Engineer: The target is protein MIX23: MAASMNKECDCSDFMKFQECLKTMRTVDDRIIHGLNTAIPTKLFASKVDVTETCKGLYEEIIQSHQARERAIRKCVTESGDIVMELSKQRDNDMDNIELLKDLRTAQTKLRLMKSEFYVDEIVNDRTFKAFYERCGTALKFPNKPRL

The starting nanobody, numbered sequentially along its chain: QVQLVESGGGSVQAGGSLRLSCAASGNTFSDLDFGWFRQAPGKEREGVAALGHYFPKTYYADSVKGRFTVSLDNAKNTVYLQMNSLKPEDTALYYCAADHFIGPRSLYRTSELRYWGQGTQVTVSA

The two are predicted to dock like this:
């Protein structure tokens, strides 16, 4: 359903954001499982179109990884805007200890959210490695898709 | 507000080296990621290199891998692009850009980036 592809993570709470990403990343586990079970033995290969199965899985990988990247980018952008606003306010109120604490908290949250891109890169690389090991004889697939 | 000022461009013979600098103003240098982009006459702007601030992950376009190195100096609020083994094809106006996140896809999606410098010209003669 198109509605499930538009699910947004809650950017206001890092723990909820992290849980949202963890759920989205289980899709990669399902895809890897599908790769391991959908590519038949030699006997069954004559009855299954391996190329079509690999095409379908490839498109699913791309779509899933792009959706996850969009979710991370949205929250990083929102958090970055908060950091810039607090920094601007601090420039006009340098002795405000509460404002400095708020700025530091926002900067920490931004850094933590940005680290999820790094985790995402590792997960994505693992999924594509598994994909190319099972489907790599298909000349139709780019070797290093842009994420 | 962040201002980015590039310097270090110039003319050089093929095989030569140049180092570009991008000085960033403001208190938010450590909160930003940076990238280098270039535009040759009549061509689309393209990504050259990117660097994440807290995660020392660097990304390079295939055309420059092994020849260019991106780095930063937090004390000077400055990002560098070391360009070695320059080729005539590297001739372009080089831009520094910044945003809260710059990753490998950012090299291909330049319209997403918020802060840009004015550019510095690099010319490589045969």
């Amino acid at each position: 359903m198109a509605a499930s592809m538009n699910k947004e993570c809650d950017c206001s709470d890092f723990m909820k954001f992290q849980e949202c990403l963890k759920t989205m990343r289980t899709v990669d586990d399902r895809i890897i499982h599908g790769l391991n079970t959908a590519i038949p033995t030699k006997l069954f290969a004559s009855k299954v179109d391996v190329t079509e199965t690999c095409k379908g899985l490839y498109e699913e990988i791309i779509q899933s990884h792009q959706a996850r990247e969009r979710a991370i980018r949205k929250c990083v952008t929102e958090s970055g805007d908060i950091v810039m606003e607090l920094s601007k306010q601090r420039d006009n109120d340098m002795d405000n200890i509460e404002l400095l604490k708020d700025l530091r908290t926002a900067q920490t949250k931004l850094r933590l959210m940005k680290s999820e891109f790094y985790v995402d890169e590792i997960v994505n690389d693992r999924t594509f490695k598994a994909f190319y090991e099972r489907c790599g004889t298909a000349l139709k697939f780019p070797n290093k898709p842009r994420l | 507000q962040v201002q980015l000022v590039e310097s270090g461009g110039g003319s050089v013979q093929a095989g030569g080296s140049l180092r570009l600098s991008c000085a960033a103003s403001g208190n938010t240098f450590s909160d930003l990621d940076f990238g280098w982009f270039r535009q040759a006459p009549g061509k689309e702007r393209e990504g050259v290199a990117a660097l994440g601030h807290y995660f020392p992950k660097t990304y390079y376009a295939d055309s420059v891998k092994g020849r260019f190195t991106v780095s930063l100096d937090n004390a000077k609020n400055t990002v560098y692009l070391q360009m070695n083994s320059l080729k005539p094809e590297d001739t372009a106006l080089y831009y520094c850009a910044a945003d809260h996140f710059i990753g490998p896809r950012s090299l291909y999606r330049t319209s997403e980036l918020r802060y840009w410098g004015q550019g510095t010209q690099v010319t490589v003669s045969a």

Analyst: All structures and binding effects here come from computational prediction, not laboratory measurement.

Engineer: Does Tyr54→Phe in the nanobody's CDR2 undermine what the starting design does well?

Analyst: No, predicted binding keeps pace. Either ring rests against target Arg111, so the hydroxyl seems dispensable. The starting design remains the running best.

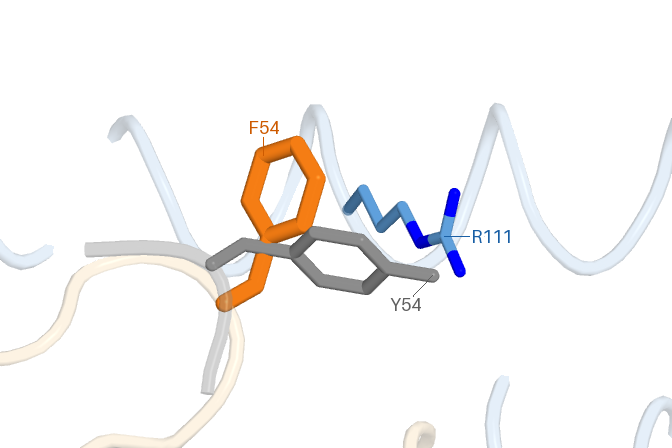
Tyr54→Phe beside target Arg111, with the old side chain gray, the new one orange and target residues blue. These views use one predicted model apiece and draw its polar contacts as dashes; the discussion ignores those that don't recur across predictions.

Engineer: Should I prioritize Phe101→Ser in CDR3?

Analyst: No, predicted binding falls. Serine still touches target Phe117 and adds a backbone hydrogen bond to Arg73, but probably cannot replace the ring's hydrophobic bulk.

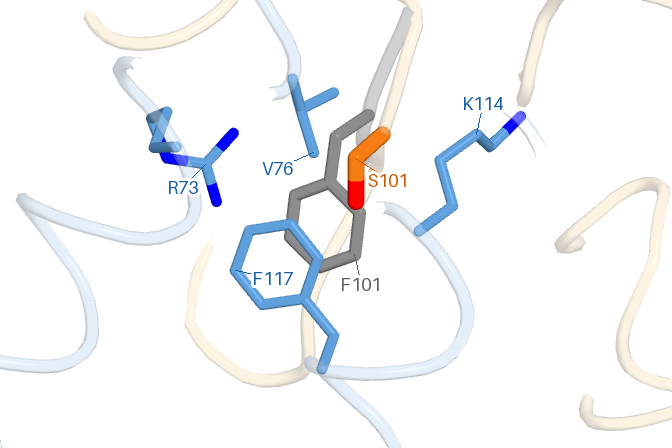
Phe101→Ser with target Arg73, Val76, Lys114 and Phe117.

Engineer: Can the Asn27→Tyr mutant, in CDR1, out-bind the running best?

Analyst: Yes, in the model, and it becomes the running best. A hydrogen bond to target Asp91 gives way to packing against Met84 and Ser87, which may help in this background. Binder Arg109 also gains contact with target Leu147.

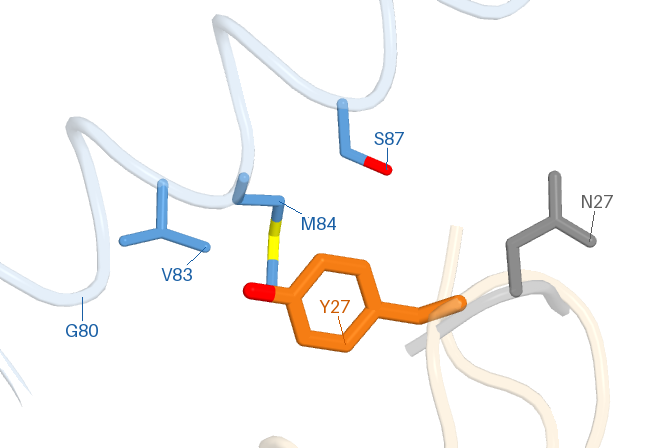
Asn27→Tyr near target Met84 and Ser87, with the old binder overlaid on the new pose.

Engineer: Does Pro104→Lys in CDR3 undermine the running best?

Analyst: No, modelled binding holds level. Proline only grazes target Glu121, whereas lysine forms a salt bridge with Asp125. Binder Arg109 loses target Leu147, perhaps offsetting that gain. Proline stays.

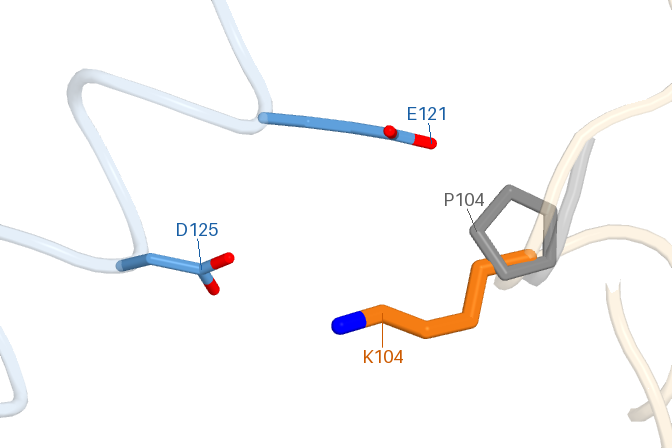
Pro104→Lys with target Glu121 and Asp125.

Engineer: Is Asp33→Phe in CDR1 worth prioritizing?

Analyst: No, predicted binding drops sharply. Aspartate pairs with target Lys114, and with phenylalanine the model finds no reliable placement for the nanobody. Lost charge pairing, added bulk or both could be responsible.

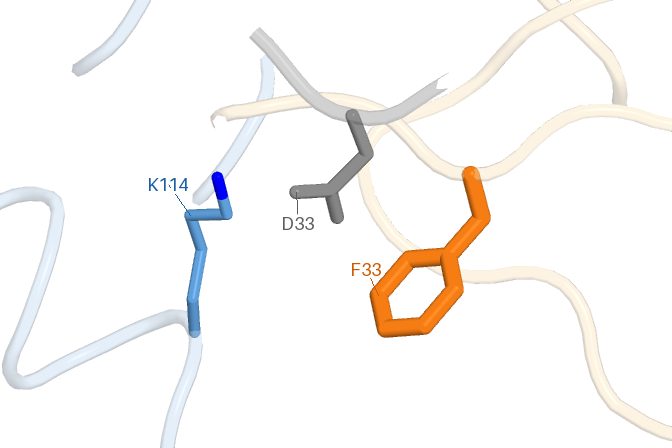
Asp33→Phe beside target Lys114.

Engineer: Can Asp31→Glu/Tyr108→Phe/Arg114→Phe, spanning CDR1 and CDR3, out-bind the running best?

Analyst: No, it is predicted to fall far short. The nanobody shifts, and position 31 trades its hydrogen bond with target Gln107 for a backbone bond to Lys114. Phe108 leaves target Arg146, and Phe114 lies against target Thr77 instead of pairing with Asp81. Binder Asp33 loses its salt bridge too. No single mutation can be blamed.

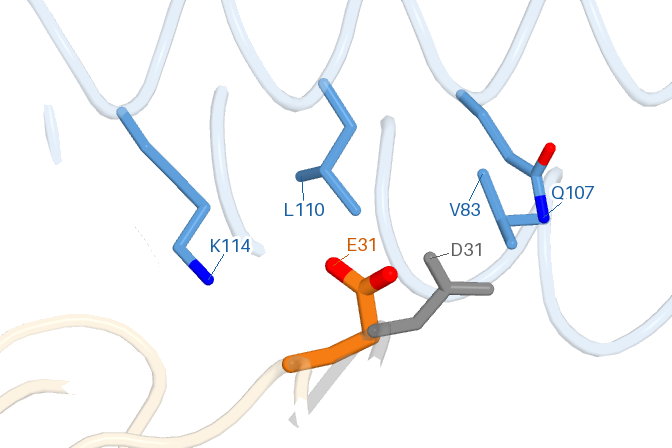
Asp31→Glu with target Val83, Gln107, Leu110 and Lys114.

Engineer: Does Phe101→Pro/Tyr108→Arg/Arg114→Ser, all in CDR3, undermine the running best?

Analyst: Yes, severely in the prediction, which yields no trustworthy binding arrangement. The original residues engage target Phe117 and Tyr118, Arg146, and Asp81, respectively. Proline might distort the loop and arginine might repel Arg146, but their effects cannot be separated.

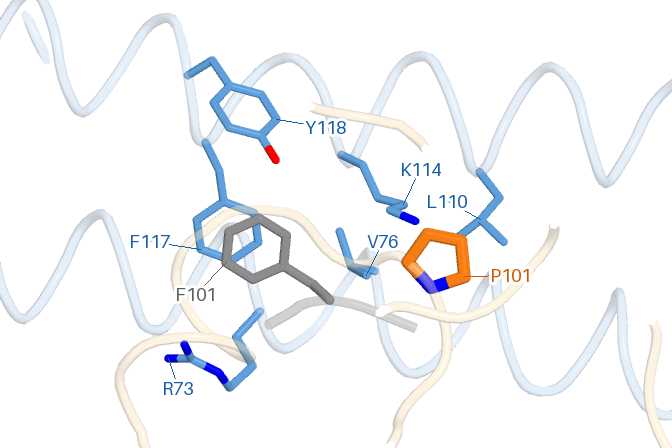
Phe101→Pro overlaid on the earlier pose, near target Arg73, Val76, Phe117 and Tyr118.

Engineer: Should I prioritize Phe101→Met/Arg105→Ile/Arg109→Leu in CDR3?

Analyst: No, expected binding falls steeply. The nanobody shifts, with methionine keeping target Phe117, leaving Tyr118 and reaching Ile72, Arg73 and Val76. Both arginines' salt bridges to target Glu69 disappear, a plausible but unisolated cause.

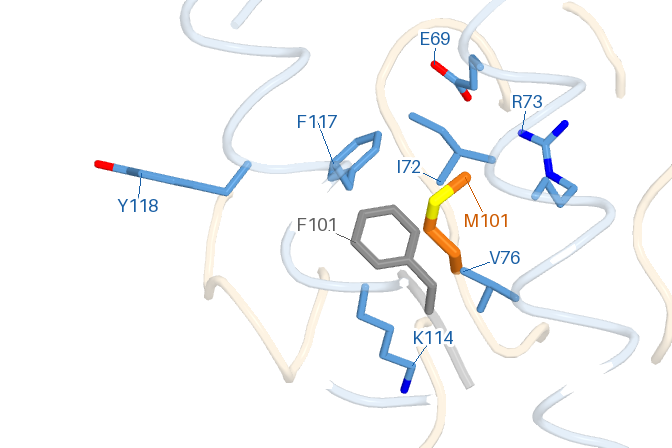
Phe101→Met with target Glu69, Ile72, Arg73, Val76, Phe117 and Tyr118.

Engineer: Can Phe101→Leu alone out-bind the running best?

Analyst: Yes, by prediction, and it is carried forward. Phenylalanine contacts target Phe117 and Tyr118; leucine nestles against Arg73, Val76 and Phe117, with a backbone hydrogen bond to Arg73. Serine makes that bond too, so the benefit probably comes from hydrophobic fit between the helices.

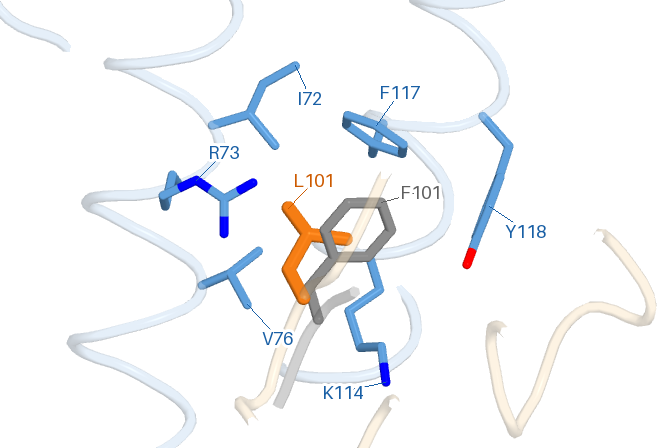
Phe101→Leu with target Arg73, Val76, Phe117 and Tyr118.

Engineer: Does Leu101→Val/Tyr108→Glu/Tyr115→Val in CDR3 undermine the running best?

Analyst: Yes, predicted binding weakens. Val101 keeps leucine's partners, but Glu108 only brushes target Arg146 and Val115 loses target Met84. The missing aromatic packing may matter, though valine's smaller size at 101 could also contribute.

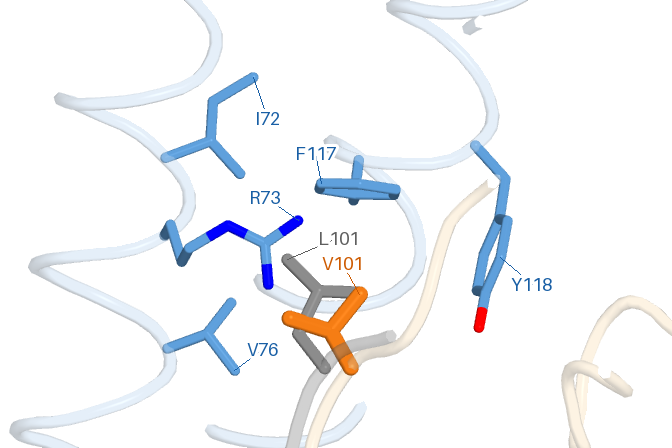
Leu101→Val with target Arg73, Val76, Phe117 and Tyr118.

Engineer: Should I prioritize Gly52→Ala/Leu101→Ile/Pro104→Glu, across CDR2 and CDR3?

Analyst: No particular reason to; computed binding is about the same. Ala52 settles against target Tyr118, and Ile101 adds Lys114 and Tyr118 to leucine's partners. Position 104 swaps packing on target Phe117 for a backbone bond to Glu121, but puts negative charge near Asp125. Gains and costs may cancel, and none is kept.

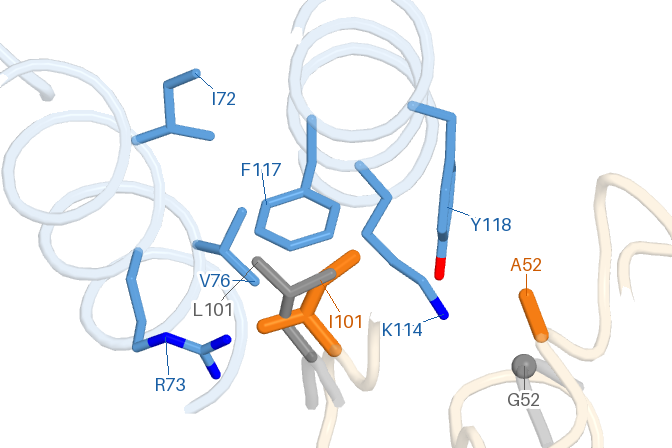
Leu101→Ile/Gly52→Ala with target Arg73, Val76, Lys114, Phe117 and Tyr118.

Engineer: Can Tyr108→Gly out-bind the running best?

Analyst: No, it falls short in the model. Tyrosine lies against Arg146 in a target loop, while glycine makes no lasting contact. The lost packing probably matters, and glycine may also loosen CDR3.

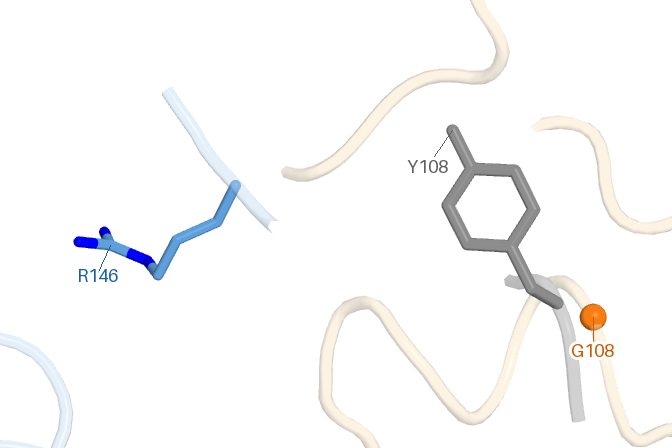
Tyr108→Gly beside target Arg146.

Engineer: Does His100→Trp/Pro104→Arg/Ser106→Asp in CDR3 undermine the running best?

Analyst: No, it builds on it in the prediction and becomes the running best. Trp100 retains histidine's contacts with target Gly80, Leu110 and Lys114, and adds Met84. Arg104 leaves target Phe117 for a backbone bond to Glu121 and a salt bridge with Asp125. Asp106 turns serine's hydrogen bond with target Arg73 into a salt bridge. Credit belongs to the set.

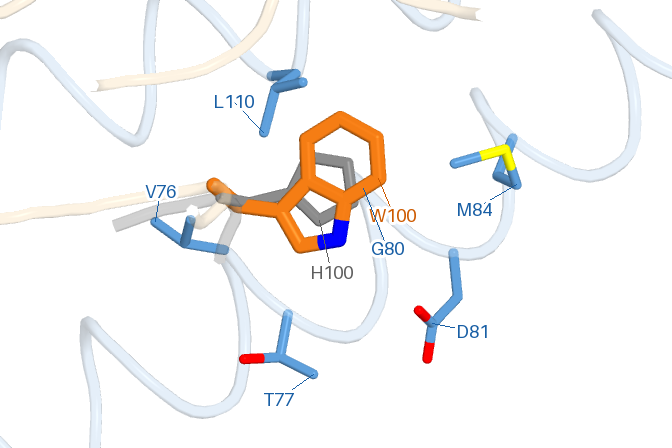
His100→Trp with target Gly80, Met84 and Leu110.

Engineer: Should I prioritize the reversion Tyr27→Asn?

Analyst: There is no particular reason, as predicted binding hardly moves. Asparagine regains its hydrogen bond to target Asp91, replacing tyrosine's packing along Met84, Ser87, Lys88 and Asp91. Tyrosine stays, but its advantage appears to depend on the background, perhaps because binder Trp100 now also covers Met84.

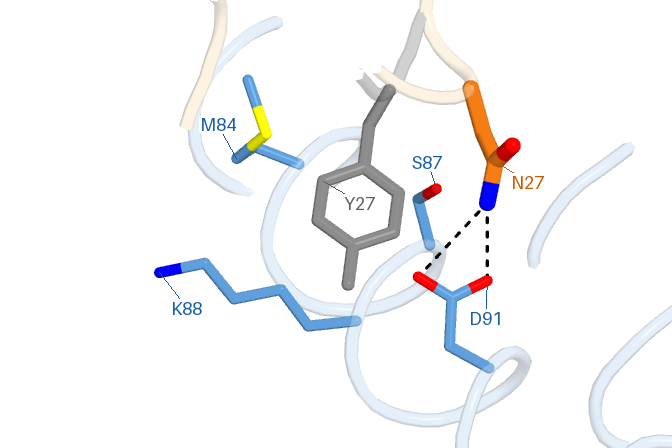
Tyr27→Asn with target Met84, Ser87, Lys88 and Asp91.

Engineer: Can Gly52→Ala/Arg109→Leu/Tyr115→Phe out-bind the running best?

Analyst: No, the modelled result is a tie, so it is not adopted. Ala52 and Phe115 firm up faint contacts with target Tyr118 and Met84, respectively. Leu109 gives up the salt bridge to target Glu69 but also removes a positive charge near Arg73. Binder Arg105 still engages Glu69, which may make the loss tolerable.

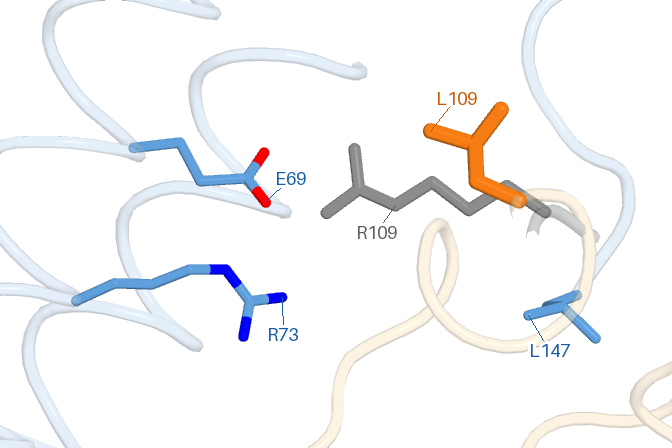
Arg109→Leu with target Glu69, Arg73 and Leu147.

Engineer: Does Asp106→Gly undermine the running best?

Analyst: No, predicted binding keeps pace, and aspartate stays. The salt bridge to target Arg73 goes, while binder Ile102 gains a backbone bond to that arginine. The bridge therefore looks dispensable, hinting that Trp100 or Arg104 matters more in the earlier triple mutant.

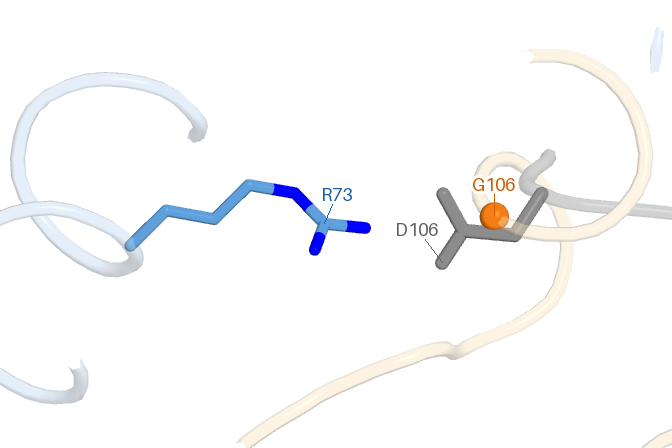
Asp106→Gly beside target Arg73.

Engineer: Which design is best overall, and what does this target want?

Analyst: The best carries Asn27→Tyr/His100→Trp/Phe101→Leu/Pro104→Arg/Ser106→Asp, with a confidently modelled interface and far better predicted binding than the start: QVQLVESGGGSVQAGGSLRLSCAASGYTFSDLDFGWFRQAPGKEREGVAALGHYFPKTYYADSVKGRFTVSLDNAKNTVYLQMNSLKPEDTALYYCAADWLIGRRDLYRTSELRYWGQGTQVTVSA

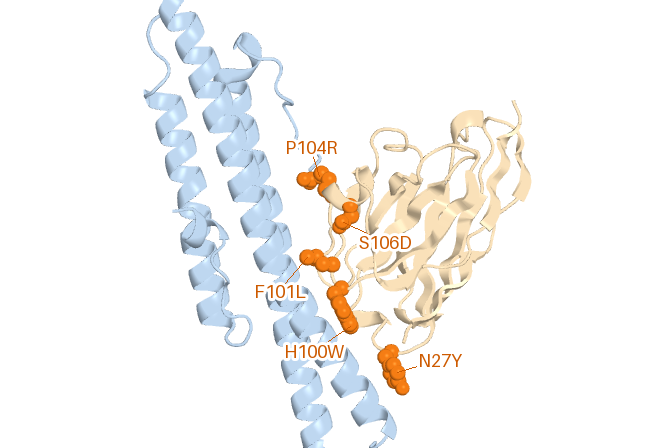
The final complex, with the target pale blue, the binder pale orange and side chains differing from the start as orange spheres.

Analyst: The predictions favor hydrophobic packing on the target's helices, supported by complementary charges. The clearest preferences are leucine at binder position 101, between target Val76 and Phe117, aspartate at 33 against target Lys114, and tyrosine at 108 against target Arg146.

They also favor Trp100 over target Gly80, Met84 and Leu110 together with Arg104 near target Asp125, though neither is isolated, and lysine at 104 alone brings no gain. Keeping binder Arg105 and Arg114 opposite target Glu69 and Asp81 looks prudent, on evidence from combined mutants only. Binder positions 27, 54, 106 and 109 appear more forgiving.

The predictions argue against serine at 101, phenylalanine at 33, glycine at 108, and probably against removing both arginines that face target Glu69.